Side-chain edits in a nanobody designed against a YwpF-like protein

The target was a YwpF-like protein from Bacillaceae, with this sequence: MKTFKLISLEVLEKYGDELQSKEIDLFDGLIIDREVDSKRWLIECYIPKKNMEFFKEKKSKNQEIVVQVRITKQTNPKATIVAMVRDVNEIEEHMNVILMGNMVNREREQVEKMLQELIEAGYQGESLLNKFKSKNQESFF

The starting nanobody, numbered sequentially along the chain, was: QLQLVESGGGLVQAGGSMRLSCAASRNVYGFILGWHRQAPGKQRELVAKILRLPPLYADSVKGRFTISRDNTKNTVYLQMNSLKVEDTAVYYCAARDLEDEPYYWGQGTQVTVSS

A model of the two together, with the target as the first chain:
């Protein structure tokens, strides 16, 4: 397994008819290449406690989320991961969250455009991500 | 297949200290490691867990217990200080691969705190 510094974390979500990106303040974070064929990428984040209810809801409902991450250097392009929330823990005034998922071999802007087009076509929630995954089936790693 | 072997349990006076160790049979670098405990007549409860960032502790042990891991030895530790009679339990080492696999558990080690 190979460990890399997580530089930034954003969550993409539908808000009304638009895709919005919510940047998560990251006090510390790691991304780990598990070097396996499925659910290859493991993310551990130390973040503000205000994010607790969002991640707890996603975990309890077994809902995938789309995150965009910057790895190792601030100058690297953002990568997109479709992930499950595996663990959510309160730690004093902060929280720890663990995500696991697959990386999309697409540029950030392409991913955002594809998701926005699906929203405009009426997809939402689980159907949005299922359709997005089907359009990118051969691009996940 | 992963095997976990606990050691370090035993009898200790209240107010005393004890260190538990758990050795894994193979590389656990990408696993959550932790300690759970089960007192007589109670359900098993999380004591502490750790991946790479700051550990999580049960409220009942915060400030008294410290979990740490040594990835070069594939070992997780639980330092228990200021022990109370209420800490008496069988302590289990746990490892979790966060994919679809279940928890891996050790056989447990008894910790008995006498007043």
């Amino acid at each position: 397994m190979k460990t890399f510094k997580l530089i930034s974390l954003e969550v993409l979500e539908k808000y009304g008819d638009e895709l919005q990106s919510k940047e998560i303040d990251l006090f510390d974070g790691l991304i780990i290449d598990r070097e396996v064929d499925s659910k290859r990428w493991l993310i551990e984040c130390y973040i503000p406690k205000k994010n607790m209810e969002f991640f707890k809801e996603k975990k309890s409902k077994n809902q995938e989320i789309v995150v965009q991450v910057r790895i190792t250097k601030q100058t690297n392009p953002k990568a997109t991961i479709v992930a499950m929330v595996r663990d959510v823990n309160e730690i004093e005034e902060h929280m720890n969250v663990i995500l696991m998922g697959n990386m999309v071999n697409r540029e950030r802007e392409q991913v955002e455009k594809m998701l926005q087009e699906l929203i405009e076509a009426g997809y939402q929630g689980e159907s949005l991500l299922n359709k997005f995954k089907s359009k990118n089936q051969e691009s996940f790693f | 297949q992963l095997q976990l072997v606990e050691s370090g349990g035993g009898l200790v006076q209240a107010g005393g200290s004890m260190r538990l160790s758990c050795a894994a049979s193979r590389n656990v670098y990408g696993f959550i490691l932790g300690w759970h405990r089960q007192a007589p007549g109670k359900q098993r409860e999380l004591v502490a867990k750790i991946l790479r960032l700051p550990p999580l502790y049960a409220d009942s042990v915060k400030g008294r217990f410290t979990i740490s891991r040594d990835n070069t030895k594939n070992t997780v530790y639980l330092q228990m200080n200021s022990l109370k009679v209420e800490d008496t339990a069988v302590y289990y080492c746990a490892a979790r691969d966060l994919e679809d696999e279940p928890y891996y558990w050790g056989q447990g080690t008894q910790v008995t705190v006498s007043s």

Nothing here was measured in an experiment; the structures and the effects on binding were all computational predictions.

The first design changed the binder's Leu56 to Tyr, at a CDR2 position where leucine rested against target Asn89. The edit was expected to enhance affinity, and it entered the running best. Tyrosine lay against the same asparagine, perhaps covering it better with its flat ring. Elsewhere, among other shifts, binder Arg96 gained a hydrogen bond to the backbone of target Arg86, while binder Asp97 lost its salt bridge to target Arg34.

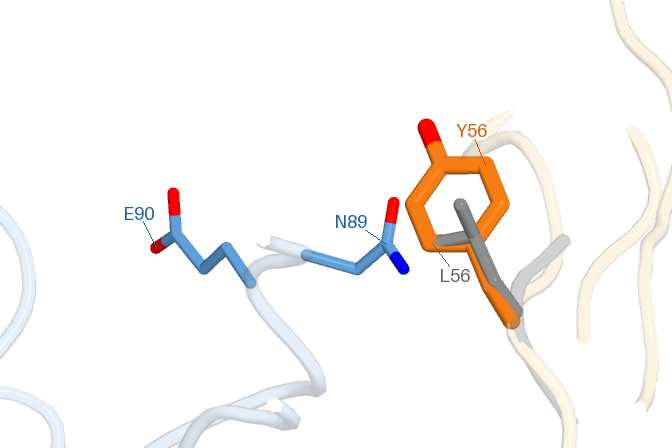
Leu56 to Tyr beside target Asn89 and Glu90, with the old side chain gray, the new one orange and target residues blue. Here and below, any dashes link polar atoms that lie close in one sampled model; the text counts only contacts that most of the models share.

Next came Leu53 to His. This binder leucine touched target Asp28, Gly29, Leu30, Glu44 and Cys45, and its backbone hydrogen-bonded to Glu44. Histidine was predicted to be severely damaging, so leucine stayed. The complex could no longer be modelled reliably, possibly because a rigid, polar ring fitted poorly where a branched hydrocarbon had nestled.

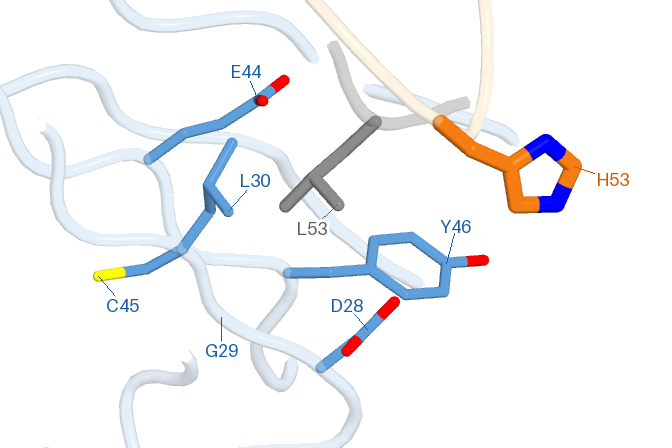
Leu53 to His, with target Asp28, Gly29, Leu30, Glu44 and Cys45.

The third design combined Tyr29 to Asp with Leu51 to Phe. In CDR1, Tyr29 lay against target Met1 and hydrogen-bonded to Thr3; in CDR2, Leu51 contacted target Leu42, Glu44 and Ile98. The pair was expected to enhance affinity greatly, and both edits were carried forward. Asp29 only grazed target Met1, whereas Phe51 kept the leucine's partners and also reached target Ile32. Fuller coverage of this largely hydrophobic patch was a plausible reason, although neither edit was tested alone.

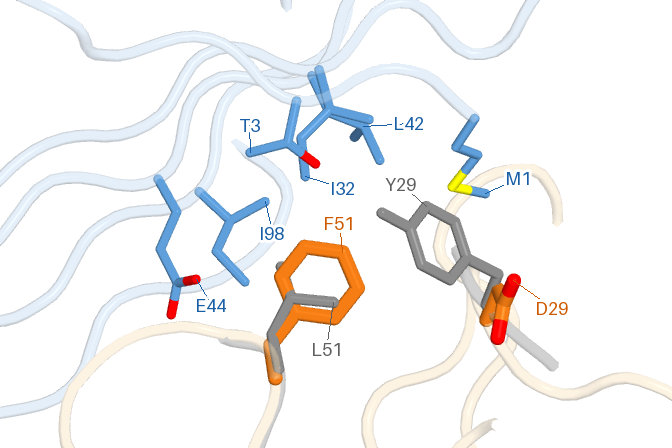
Tyr29 to Asp and Leu51 to Phe, with target Met1, Thr3, Ile32, Leu42, Glu44 and Ile98.

Pro55 to Phe then replaced a binder residue that only brushed target Ile91. The prediction was a large loss of affinity, and proline was retained. No dependable binding geometry emerged. Since proline made so little contact, its value may have been in shaping the loop, or there may have been no room for a phenyl ring.

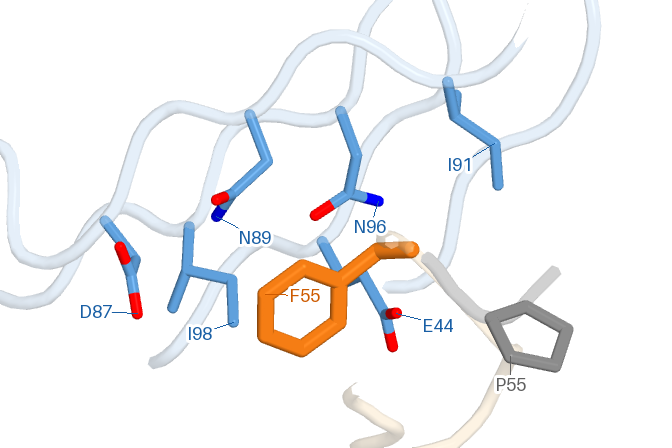
Pro55 to Phe, with target Glu44, Asn89, Ile91, Asn96 and Ile98.

The following design changed Phe51 to Arg, where the binder's ring sat on target Ile32, Leu42, Glu44 and Ile98. This was predicted to be highly damaging and was set aside. The nanobody could not be placed with confidence. Although target Glu44 offered an opposite charge, burying arginine among the hydrophobic side chains probably cost more than a salt bridge could repay.

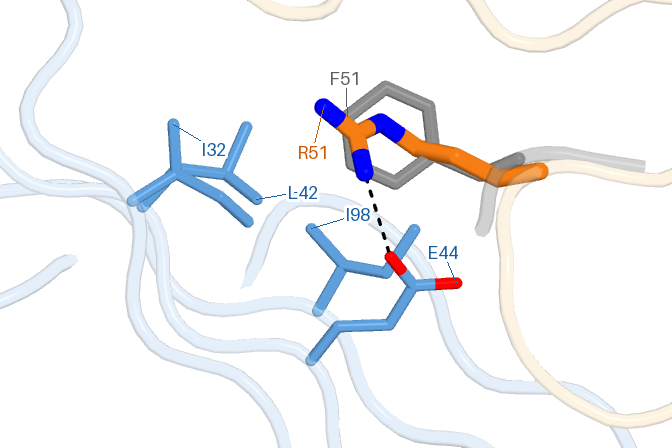
Phe51 to Arg, with target Ile32, Leu42, Glu44 and Ile98.

In CDR3, Leu98 to Met altered a binder residue that touched target Leu42 and Ile98 and hydrogen-bonded through its backbone to target Arg86. The edit was predicted to be tolerated, with essentially no change, so the running best kept leucine. Methionine reproduced those contacts, suggesting that either medium-sized hydrophobic side chain could serve.

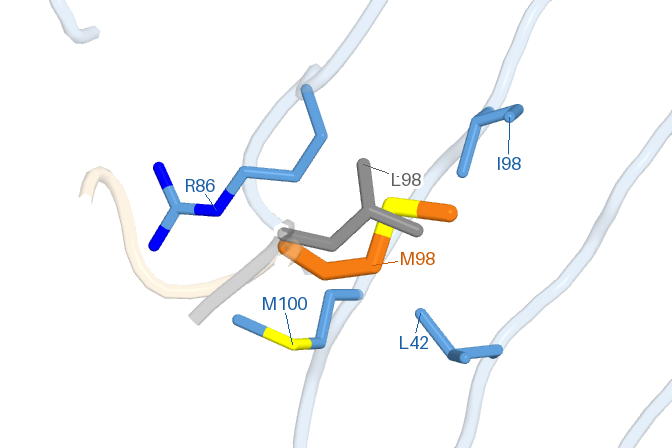
Leu98 to Met, with target Leu42, Arg86, Ile98 and Met100.

Further along that loop came Asp100 to Thr, where the aspartate had no lasting contact with the target. This edit was predicted to be advantageous and joined the running best. Threonine made no lasting contact either, so the contacts left the gain unexplained.

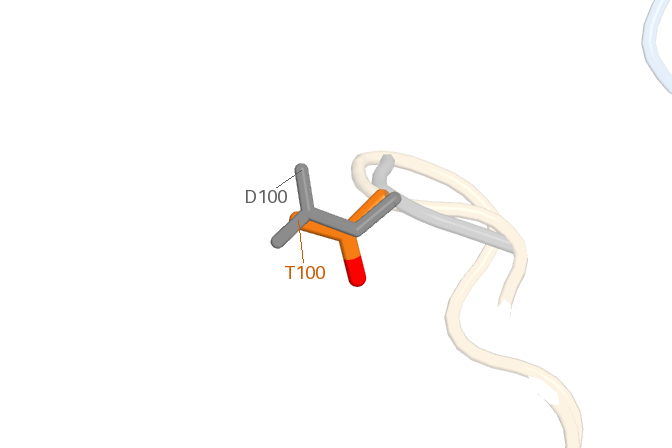
Asp100 to Thr, with no target residue near enough to be drawn.

The eighth design changed Arg96 to Tyr. The binder's arginine formed a salt bridge with target Asp87 and a hydrogen bond to the backbone of Arg86, though it also sat near the like charge of target Lys59. Tyrosine was expected to reduce affinity and was not kept. It merely skimmed target Arg86, so the lost polar bonds apparently mattered more than any relief from repulsion.

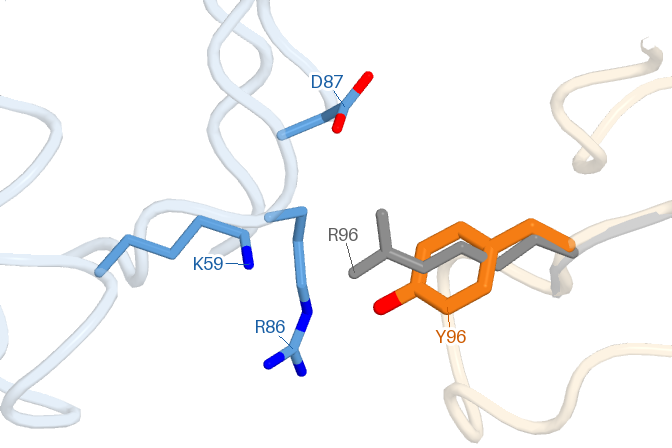
Arg96 to Tyr, with target Lys59, Arg86 and Asp87.

Back in CDR2, Arg52 to Val shortened a residue that lay along target Leu30 and Ile32, with its backbone hydrogen-bonded to target Glu44. Predicted affinity fell sharply, and arginine remained. Valine preserved the backbone bond and the contact with target Leu30 but no longer reached Ile32. Arginine's long side chain may have supplied packing that a short, branched one could not.

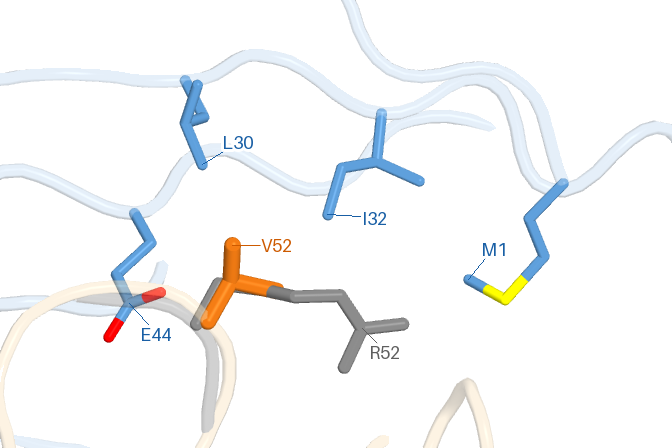
Arg52 to Val, with target Met1, Leu30, Ile32 and Glu44.

Another design changed Tyr56 to Arg, replacing the binder ring that rested on target Asn89. It was predicted to be damaging, and the running best stood. Arginine formed salt bridges with target Asp28 and Glu92 and touched Tyr46 and Ile91. However, the binder shifted: its Asp29, Phe51 and Arg52 lost contact with target Met1, Ile32 and Leu30, respectively. The new charge pairs seemingly did not make up for that lost packing.

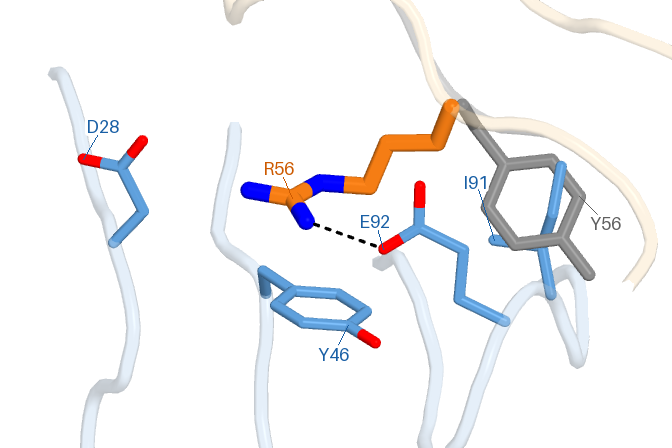
Tyr56 to Arg, with the earlier binder overlaid on the new pose beside target Asp28, Tyr46, Ile91 and Glu92.

Tyr56 to Leu then put the starting residue back in place of that same ring on target Asn89. This was expected to reduce affinity greatly, so tyrosine stayed. Leucine now touched target Tyr46 and Ile91, and despite some gains elsewhere, the same contacts were lost as with arginine. Together, these designs suggested that tyrosine against Asn89 helped to seat the whole binder.

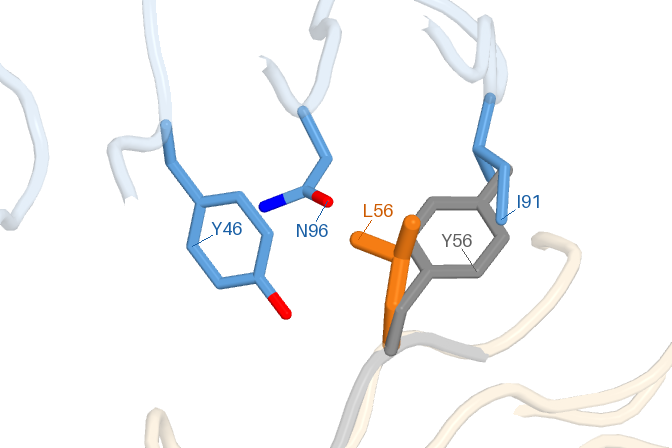
Tyr56 to Leu, with the earlier binder overlaid on the new pose beside target Tyr46, Ile91 and Asn96.

The twelfth design changed Pro54 to Ile, where the binder's proline had only a glancing contact with target Ile91. The edit was predicted to be advantageous and was carried forward. Isoleucine packed against target Tyr46 and Ile91, and its backbone hydrogen-bonded to Glu44. Nearby, binder Leu53 gained contact with target Gly29, while binder Arg52 lost target Leu30. The benefit probably came from added hydrophobic contact and the new bond, since isoleucine has the backbone NH that proline lacks.

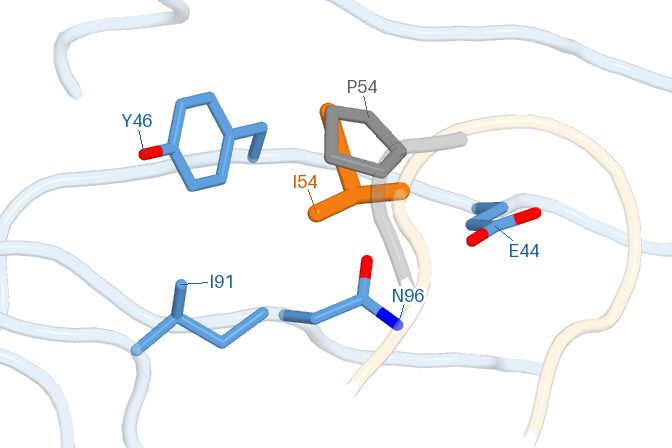
Pro54 to Ile, with target Glu44, Tyr46, Ile91 and Asn96.

Phe51 to His and Ile54 to Lys were then tried together. The phenylalanine covered target Ile32, Leu42, Glu44 and Ile98, while the isoleucine met target Tyr46 and Ile91 and bonded to Glu44. The combination was predicted to be severely damaging, and neither edit was kept. No reliable complex was obtained. Both edits put polar groups on largely hydrophobic surfaces, a likely cause, but their effects could not be separated.

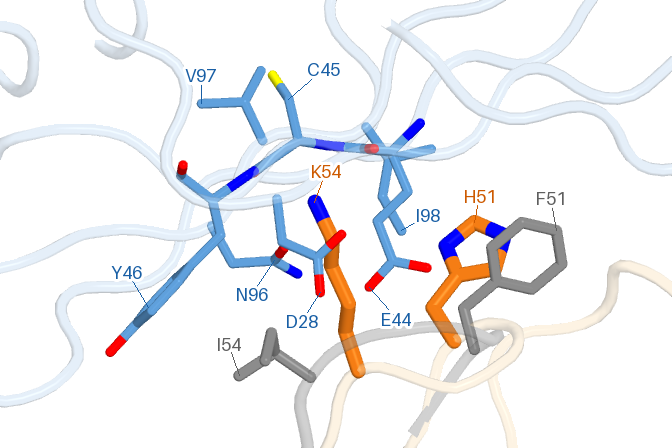
Phe51 to His and Ile54 to Lys, overlaid on the earlier pose with target Asp28, Glu44, Tyr46, Asn96 and Ile98.

A single edit, Phe51 to Lys, followed at the ring that covered target Ile32, Leu42, Glu44 and Ile98. A steep drop in affinity was expected, and phenylalanine held its place. Again the binder had no convincing placement. As with arginine, a positive charge appeared unsuited to this patch despite the neighbouring glutamate.

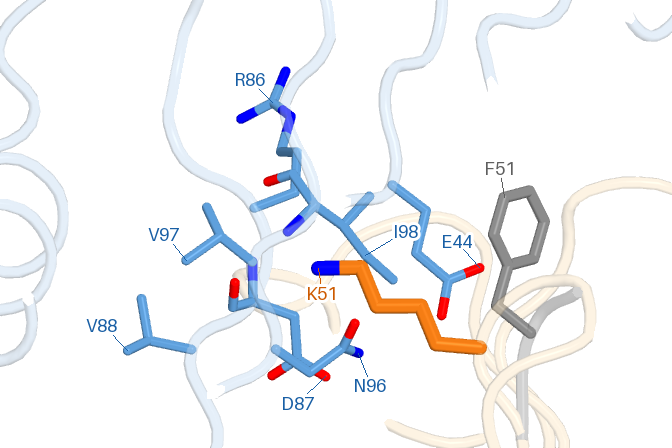
Phe51 to Lys, overlaid on the earlier pose with target Glu44, Arg86, Asp87, Asn96 and Ile98.

Lys49 to Asn changed a binder residue that made a salt bridge with target Asp87 and a hydrogen bond with Asn89. It was expected to reduce affinity, so lysine was retained. Asparagine made neither bond and scarcely reached Asn89, presumably because it lacked both the length and the charge.

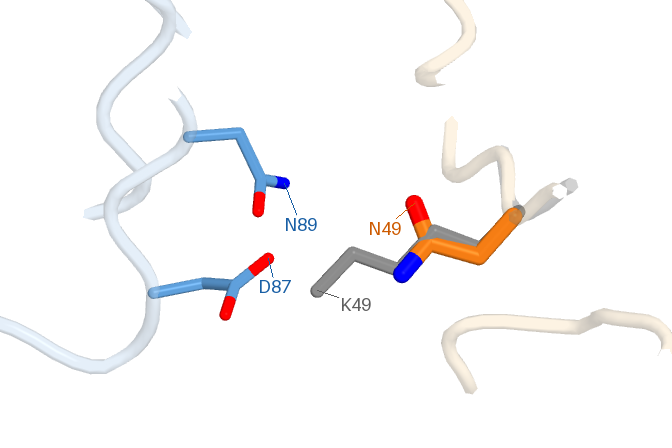
Lys49 to Asn, with target Asp87 and Asn89.

The next design paired Arg52 to Thr with Ile54 to Pro. Binder Arg52 hydrogen-bonded to target Thr3 and lay on Ile32, binder Ile54 touched target Tyr46 and Ile91, and both backbones bonded to target Glu44. The pair was predicted to be highly damaging and was dropped. Threonine kept the Ile32 contact and its backbone bond, adding another hydrogen bond to Glu44, but lost Thr3. Proline gave up the backbone bond and nearly all the packing at position 54. Earlier single edits suggested that both changes contributed, though their shares were unknown.

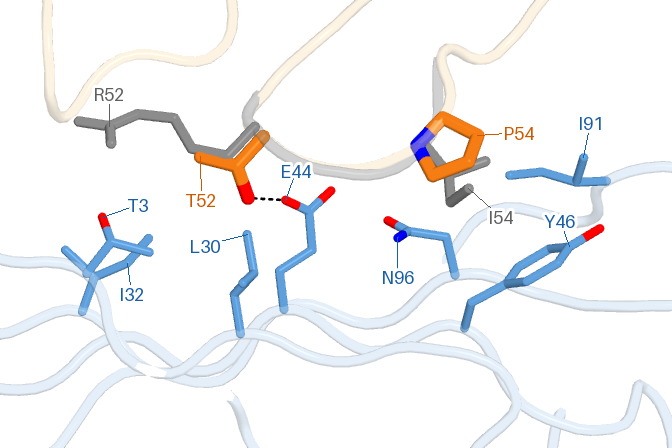
Arg52 to Thr and Ile54 to Pro, with target Thr3, Ile32, Glu44, Tyr46 and Ile91.

The best design overall was the twelfth, which carried Tyr29 to Asp, Leu51 to Phe, Pro54 to Ile, Leu56 to Tyr and Asp100 to Thr. Its interface was modelled with confidence, and its edits were expected to enhance affinity greatly over the start.

Its sequence was: QLQLVESGGGLVQAGGSMRLSCAASRNVDGFILGWHRQAPGKQRELVAKIFRLIPYYADSVKGRFTISRDNTKNTVYLQMNSLKVEDTAVYYCAARDLETEPYYWGQGTQVTVSS

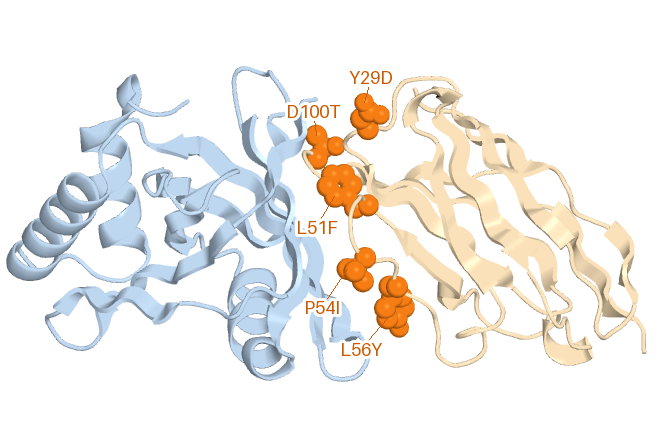
The whole final complex, with the target pale blue, the binder pale orange and side chains that differ from the start as orange spheres.

What, then, did this target want from a binder? Above all, the predictions favored a hydrophobic CDR2: Phe51 on target Ile32, Leu42 and Ile98, Leu53 against target Asp28 through Leu30, and Ile54 on target Tyr46 and Ile91. They favored backbone hydrogen bonds from binder positions 52 to 54 to target Glu44, along with a long arginine at 52, proline at 55 and a tyrosine ring at 56 against target Asn89. Beside that core, they preferred long, positive side chains at binder positions 49 and 96, both paired with target Asp87. Leucine or methionine served at binder position 98, and threonine was preferred to aspartate at 100 for no evident reason.

The predictions argued against positive charge at binder position 51, histidine at 53, phenylalanine at 55, and short side chains at 49 or 52. They also cautioned against judging an edit by its own new contacts: arginine at 56 gained salt bridges, yet the design lost packing elsewhere and its predicted affinity fell.